# Side-chain recognition between a helical minibinder and thymidine kinase

The starting design was a 63-residue minibinder of three helices, set against thymidine kinase, the enzyme that phosphorylates thymidine. None of these binders was made or assayed, and all structures and outcomes were computed.

Target sequence: MASLYFTYSAMNAGKSTSLLQVAHNYEERQQHVLLMTPALDDRAGKGRIASRLGIGRDAVSFTHRTDLAAVVRARYMQQAIDCVLIDEAQFLSEEQVWQLSSLADTDNIPVMCYGIRTDAFGNAFPGSAVLLAIADKLVEMKTICHCGRKATMSLRVDEQGNAIRMGQQIAIGGNDRYVSCCRKHWKEAMGLR

Starting binder: MSEDEEIIEMIEEAMGEDLDADELEWLIIFARALMMAADDGEDAKELREILEELEERLRRKRQ

Here is the predicted structure of the unmutated complex.
């Protein structure tokens, strides 16, 4: 029977590639996927944010107001859908995660969600928290801390590799980046115990 | 103008309206996610300031 999946990583690296490879594998077998990605809605007068934050493919956008099950079911009436792929799943609400579960349970459509768990400050995103609790299958995309332990956190660093903490002034003109690290080294870099 | 700058402008434009709690939470998620993707320290500073204001507005809506 169809399942609800959550594939997650500490960083976005590799996540989009994995999602695109799944889509490619379906398309090679002449099966149809529906890709969904979050968008800043028409309030700003533009639908363009979806394409910039997503994988840049033919995707259906969603907001916090979107009934995902209804959208998928309506599109299914036009063409059978063999899988639903959700990019940036951390944007989902609790209600939306349950809507996706009904597609797996009732409509027998696999739903594969891809995302990250925590923000730059270690706080869980709402969609990720619900998916970790109720998904049928959890797939961790493993990365490695500089110390050799499994990386589970994202740390913001300047060009020299020094951690940038909450409230710290960012150097003008510097290129910040994210690195993955274990929770121990994340806490040390953030000045936490 | 970079894509990050365009998204920041769209968020700021939306903030010019009287947003309900759900809309504020949605923009907060975007700001949190965009901070993780920002390459430019100036954009990251703007997003942090945006996030602080959005969270303040949300706190007021929930009092």
């Amino acid at each position: 029977m169809a399942s609800l999946y959550f594939t997650y990583s500490a960083m976005n690296a590799g996540k989009s590639t994995s999602l695109l490879q799944v889509a490619h594998n379906y398309e090679e077998r002449q099966q149809h996927v529906l890709l969904m990605t979050p968008a800043l809605d028409d309030r700003a007068g533009k639908g363009r944010i979806a394409s910039r934050l997503g994988i840049g493919r033919d995707a259906v956008s969603f907001t916090h107001r979107t009934d995902l099950a209804a959208v998928v079911r309506a599109r299914y009436m036009q063409q059978a859908i063999d899988c639903v792929l959700i990019d940036e799943a951390q944007f989902l609400s609790e209600e939306q995660v349950w809507q996706l579960s009904s597609l797996a349970d009732t409509d027998n459509i696999p739903v594969m969600c891809y995302g990250i768990r925590t923000d730059a400050f270690g706080n869980a995103f709402p969609g990720s928290a619900v998916l970790l609790a109720i998904a049928d299958k959890l797939v961790e995309m493993k990365t490695i801390c500089h110390c050799g332990r499994k990386a589970t956190m994202s740390l913001r660093v300047d060009e020299q590799g020094n951690a940038i903490r909450m409230g710290q002034q960012i150097a003008i003109g510097g290129n910040d980046r994210y690195v993955s690290c274990c929770r121990k080294h994340w806490k040390e870099a953030m000045g936490l115990r | 103008m970079s894509e990050d700058e365009e998204i920041i402008e769209m968020i700021e434009e939306a903030m010019g309206e009287d947003l309900d709690a759900d809309e504020l939470e949605w923009l907060i998620i975007f700001a949190r996610a965009l901070m993780m993707a920002a390459d430019d320290g100036e954009d990251a500073k703007e997003l942090r300031e945006i996030l602080e204001e959005l969270e303040e507005r949300l706190r007021r809506k929930r009092q």

The binder's second helix formed the centre of the interface. Its Trp26, Ile29, Phe30 and Ala33 gathered around target Phe91, while its Arg32 paired with target Asp119 and its Met36 lay against target Ile116, Ala120 and Tyr178. The first helix leaned on target Ile49, Arg52 and Leu53, and the third reached target Ile170. Each trial was compared with the incumbent, the best design up to that point.

## 1. E23D and A33V

The variant carrying E23D and A33V, modelled with the target, seemed a far stronger binder and became the incumbent. In the second helix, Ala33 had touched only target Phe91, whereas the branched valine also reached target Leu53, Gln90 and Phe125, plausibly filling a hydrophobic gap. The shorter Asp23 kept the salt bridge to target Arg65, added one to target Arg43 and hydrogen-bonded to target His64. The first helix lost some packing. Either change could have supplied the gain.

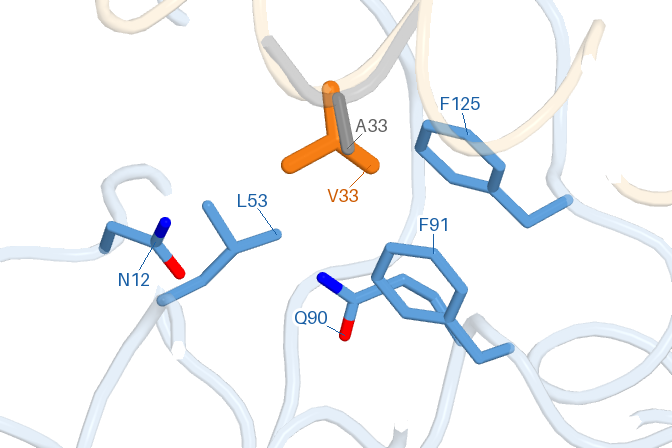
A33V beside target Leu53, Gln90, Phe91 and Phe125, with the old side chain gray, the new one orange and target residues blue. These views use one predicted model apiece and draw its polar contacts as dashes; the description keeps to bonds found in a majority of the models.

## 2. F30W

Relative to the incumbent, F30W greatly strengthened the predicted association and was carried forward. Phe30, midway along the second helix, had rested on target Ala39, Leu40 and Phe91. Tryptophan held these and extended to target Pro38 and Arg52, although binder Trp26 gave up target Pro38 and Phe62. The broader indole ring probably covered this largely nonpolar surface more completely.

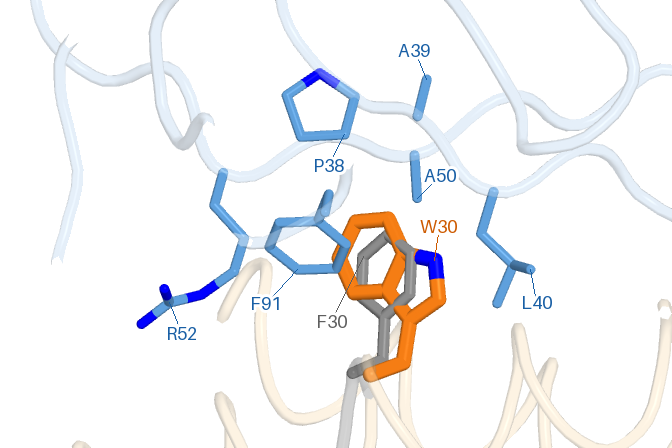
F30W among target Pro38, Ala39, Leu40, Arg52 and Phe91.

## 3. A37R, A38V, D40S and R48L

Together, A37R, A38V, D40S and R48L were predicted to yield a better binder, which became the incumbent. At the end of the second helix, Arg37 replaced a marginal alanine contact with a salt bridge to target Glu88, despite the nearby positive charges of target Arg48 and Arg52. In the following loop, Val38 preserved a backbone hydrogen bond to target Arg156, and Ser40 made one where aspartate had lacked a lasting contact.

In the third helix, the binder's Arg48 had only grazed the target. Leucine settled onto target Phe121, Met166 and Ile170, a natural match for an uncharged, oily side chain. The individual contributions were not separated.

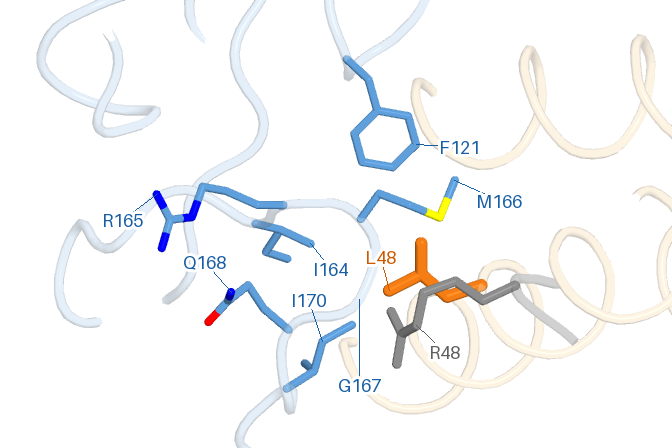
R48L near target Phe121, Met166 and Ile170.

## 4. E42D and L48Y

With E42D and L48Y, predicted affinity was about maintained, and the incumbent stayed. Residue 42, in the third helix, merely brushed target Ile172 as either acid. Tyr48 retained target Phe121 and Met166 but exchanged Ile170 for Gly167, suggesting that this patch accepted an aromatic ring about as readily as leucine.

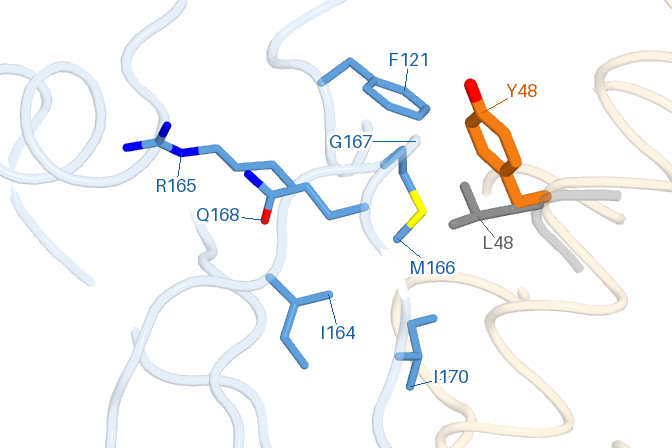
L48Y near target Phe121, Met166, Gly167 and Ile170.

## 5. W30L, R32M, D39S and E52H

The variant with W30L, R32M, D39S and E52H was predicted to bind far worse and was discarded. It could not be placed reliably on the target, so its new contacts were unknown. It had surrendered the broad ring of Trp30 and the charge with which Arg32 engaged target Asp119, both plausible causes. Binder Asp39 had bonded through its backbone to target Arg156 and Asp176, while binder Glu52 had held no lasting contact.

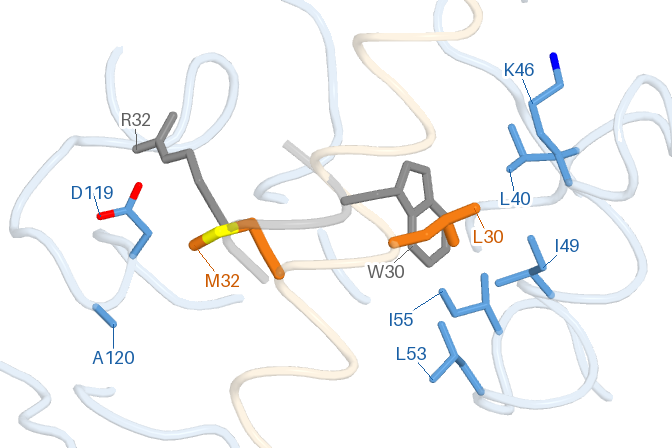
W30L and R32M, shown with target Leu40, Ile49, Leu53, Asp119 and Ala120.

## 6. E52R

The E52R variant seemed no different as a binder in the modelled complex and was not retained. Neither glutamate nor arginine at this third-helix position engaged the target consistently, which probably explained why a charge reversal passed unnoticed.

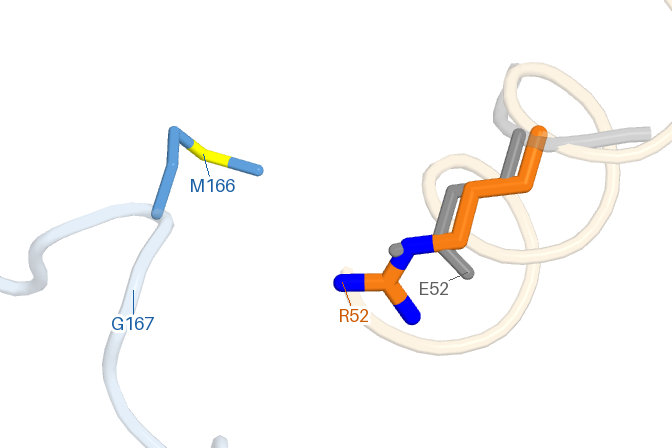
E52R with target Met166 and Gly167.

## 7. L51T

Relative to the incumbent, L51T left the computed association essentially unaltered and was set aside. Like its neighbour, residue 51 stood clear of the target before and after the change. A distant salt bridge between binder Glu3 and target Arg48 disappeared at no evident cost.

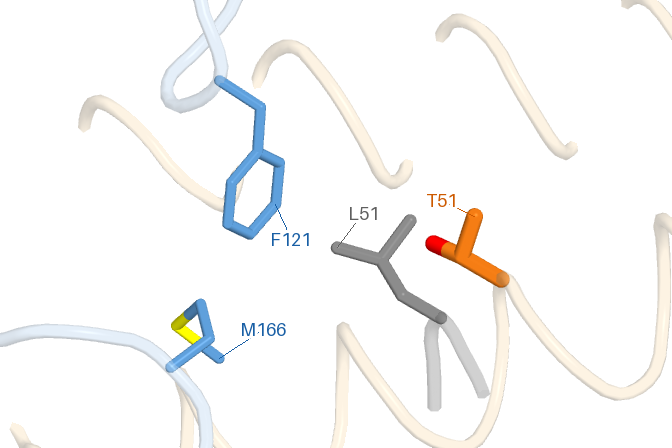
L51T with target Phe121 and Met166.

## 8. R32H and S40Y

R32H with S40Y was predicted to give a poorer binder, so the incumbent remained. Arg32 had combined its salt bridge to target Asp119 with hydrogen bonds to the backbone of target Asn123 and Ala124. Histidine, shorter and mostly uncharged, lay against target Asp119, Phe121 and Phe125 but made none of those polar links. Tyr40 lost the backbone bond to target Arg156, and binder Asp39 lost its bond to target Asp176. Damage at either site could have accounted for the decline.

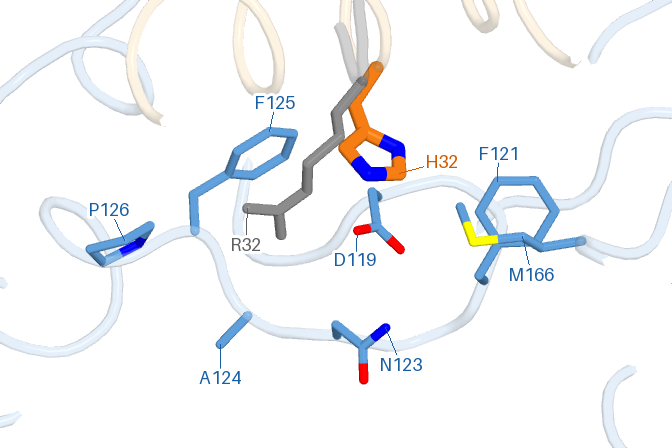
R32H beside target Asp119, Phe121, Asn123, Ala124 and Phe125.

## 9. V33I, M36S, D39T and L51I

After V33I, M36S, D39T and L51I, predicted affinity worsened, and the changes were dropped. Ile33 still met target Phe91 and Phe125 and added Gln90, but binder Ile29 lost target Phe125, perhaps through crowding. Ser36 traded methionine's packing on target Ile116, Asp119, Ala120 and Tyr178 for a hydrogen bond to the Ala120 backbone. Thr39 preserved the loop's backbone bonds at that position, and Ile51 stayed out of contact. No single cause could be assigned.

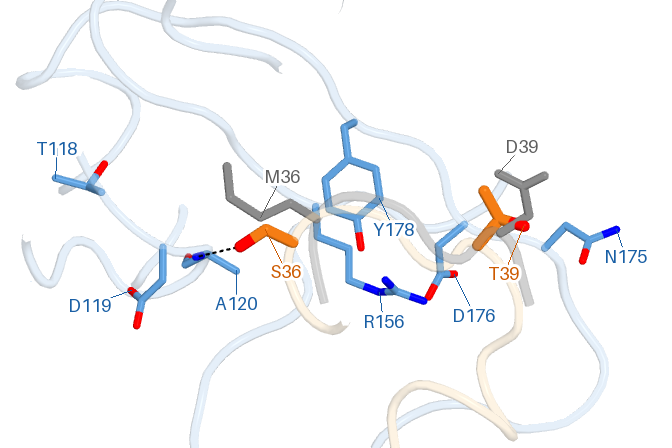
M36S and D39T near target Asp119, Ala120, Arg156, Asp176 and Tyr178.

## 10. W26Y and M35I

The variant with W26Y and M35I probably bound about equally, by prediction, and did not displace the incumbent. Tyr26 lay on target Thr63, His64 and Phe91 as tryptophan had, while its hydrogen bond moved from the backbone of target Leu40 to that of Ala39. Ile35 kept a backbone bond to target Arg156, lost that to target Tyr178 and gained packing on target Phe121. Both replacements apparently preserved enough of the original chemistry.

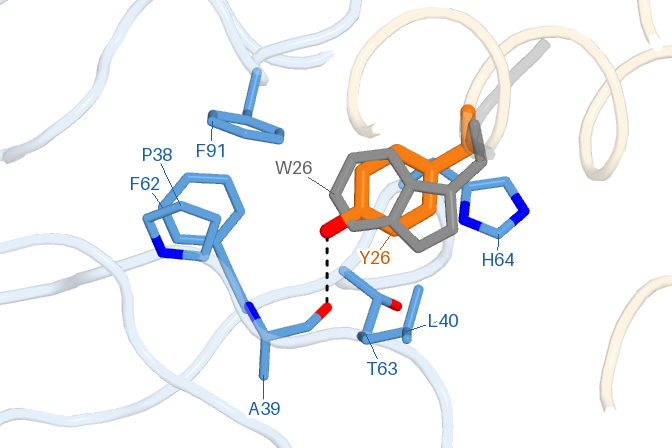
W26Y among target Ala39, Leu40, Thr63, His64 and Phe91.

## 11. M36G

Modelled with the target, the M36G variant seemed about as strong a binder as the incumbent, which was kept. Glycine scarcely reached target Ala120 and Tyr178, abandoning methionine's packing, and binder residues 35 and 39 lost backbone bonds to target Arg156. The contacts did not explain this tolerance. It did caution against blaming the result of trial 9 on the loss of methionine alone.

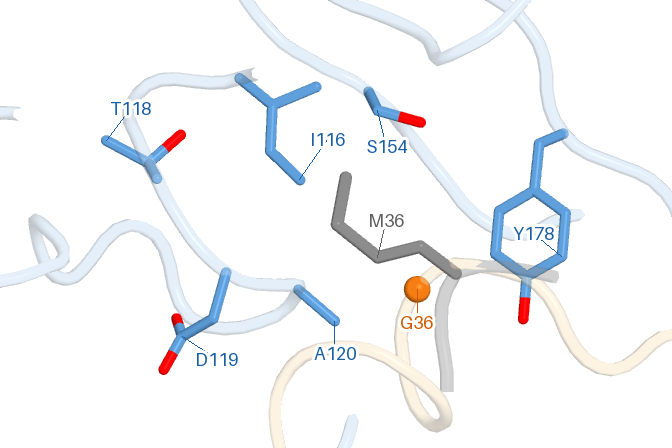
M36G near target Ile116, Asp119, Ala120 and Tyr178.

## 12. R32M, M35E, S40T and L51H

Relative to the incumbent, R32M, M35E, S40T and L51H sharply weakened the predicted association and were discarded. Met32 still rested on target Asp119 and Phe125 but could not reproduce arginine's salt bridge or hydrogen bonds. Glu35 kept the backbone bonds of methionine, and His51 remained away from the target. Thr40 and neighbouring Val38 both lost their hold on target Arg156. As in trial 8, positions 32 and 40 had changed together, leaving their effects entangled.

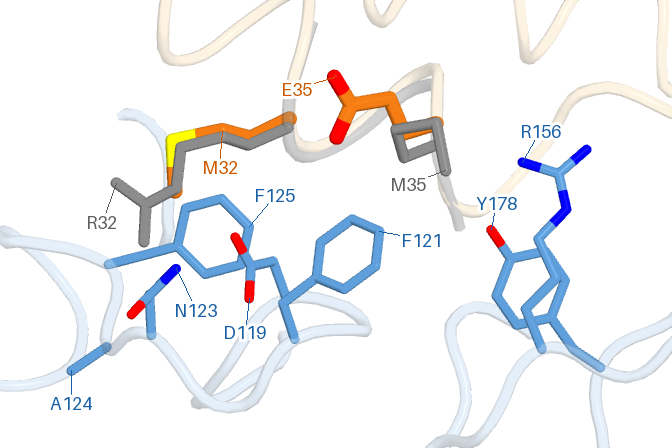
R32M and M35E beside target Asp119, Asn123, Ala124, Phe125, Arg156 and Tyr178.

## 13. R37Y and S40P

R37Y and S40P were predicted to make a poorer binder and were not carried forward. Tyr37 escaped the neighbouring like charges, hydrogen-bonded to target Asn12 and packed on target Arg52, but forfeited the salt bridge to target Glu88. Pro40 lay against target Ile170 and Asp176, while backbone bonds from binder residues 39 and 40 to target Arg156 vanished. Proline's restricted backbone may have reshaped the loop, and the new packing apparently did not repay the polar losses.

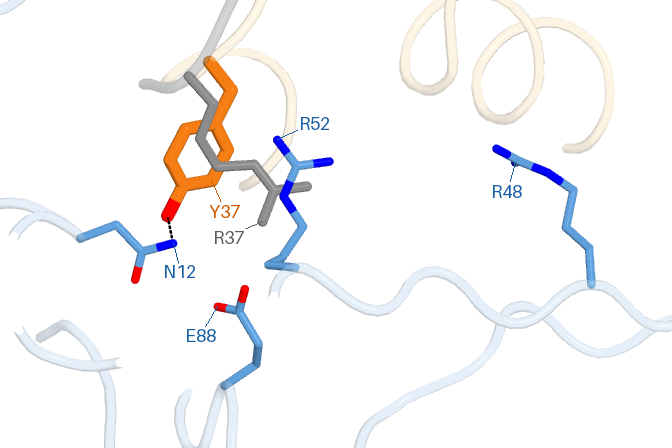
R37Y among target Asn12, Arg48, Arg52 and Glu88.

## 14. E3M and M35K

With E3M and M35K, computed affinity fell steeply, and the incumbent stood. In the first helix, Met3 packed on target Arg52 in place of glutamate's salt bridge to target Arg48 and hydrogen bond to target Ser51. Lys35 brought a positive charge close to target Arg156 and lost its backbone bond there, while binder Arg37 parted from target Glu88. Because the Glu3 bridge had lapsed harmlessly before, repulsion at position 35 was the likelier cause, though it was not isolated.

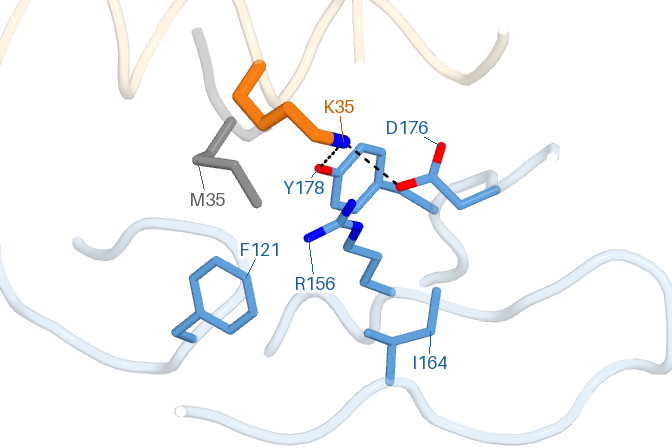
M35K near target Phe121, Arg156, Asp176 and Tyr178.

## 15. R37A, D39N, S40H and A44D

The variant with R37A, D39N, S40H and A44D was expected to bind far worse and was dropped. No dependable binding geometry emerged. Alanine could not supply the bridge from Arg37 to target Glu88, and binder Asp39 and Ser40, both backbone partners of target Arg156, had been replaced. Asp44 introduced an acid where the third helix had skimmed target Arg156, Ile170 and Asp176. Any of these could have contributed.

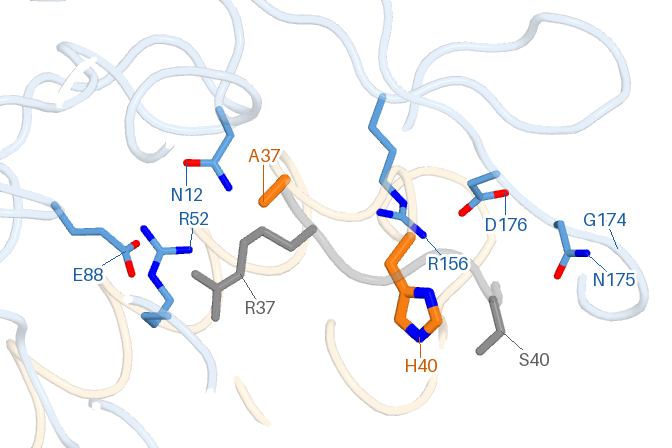
R37A and S40H, laid onto the incumbent's pose, near target Glu88, Arg156 and Asp176.

## What the target favored

The best design was that of trial 3, carrying E23D, F30W, A33V, A37R, A38V, D40S and R48L. It was predicted to bind far better than the starting design, with a confidently modelled interface.

Final binder: MSEDEEIIEMIEEAMGEDLDADDLEWLIIWARVLMMRVDSGEDAKELLEILEELEERLRRKRQ

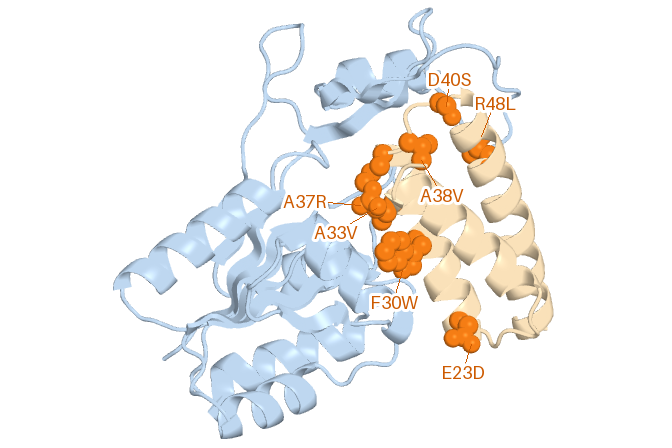
The final complex, with the target pale blue, the binder pale orange and side chains differing from the start as orange spheres.

The predictions favored a nonpolar face on the binder's second helix around target Phe91: tryptophan or tyrosine at 26, isoleucine at 29, tryptophan at 30 and valine at 33. Of the gains, only that from Trp30 was isolated. Leucine or tyrosine at binder position 48 suited the patch around target Phe121 and Met166.

Around this core, the favored design placed Asp23 by target Arg65, Arg32 by target Asp119 and Arg37 by target Glu88, with the binder's Val38, Asp39 and Ser40 offering their backbone to target Arg156. Every variant that replaced Arg32, Arg37, Asp39 or Ser40 had weaker predicted binding, though always alongside other changes. With the same caveat, the predictions argued against either charge at binder position 35, where methionine or isoleucine served. Binder positions 42, 51 and 52 appeared permissive, and even the well-packed Met36 could give way to glycine.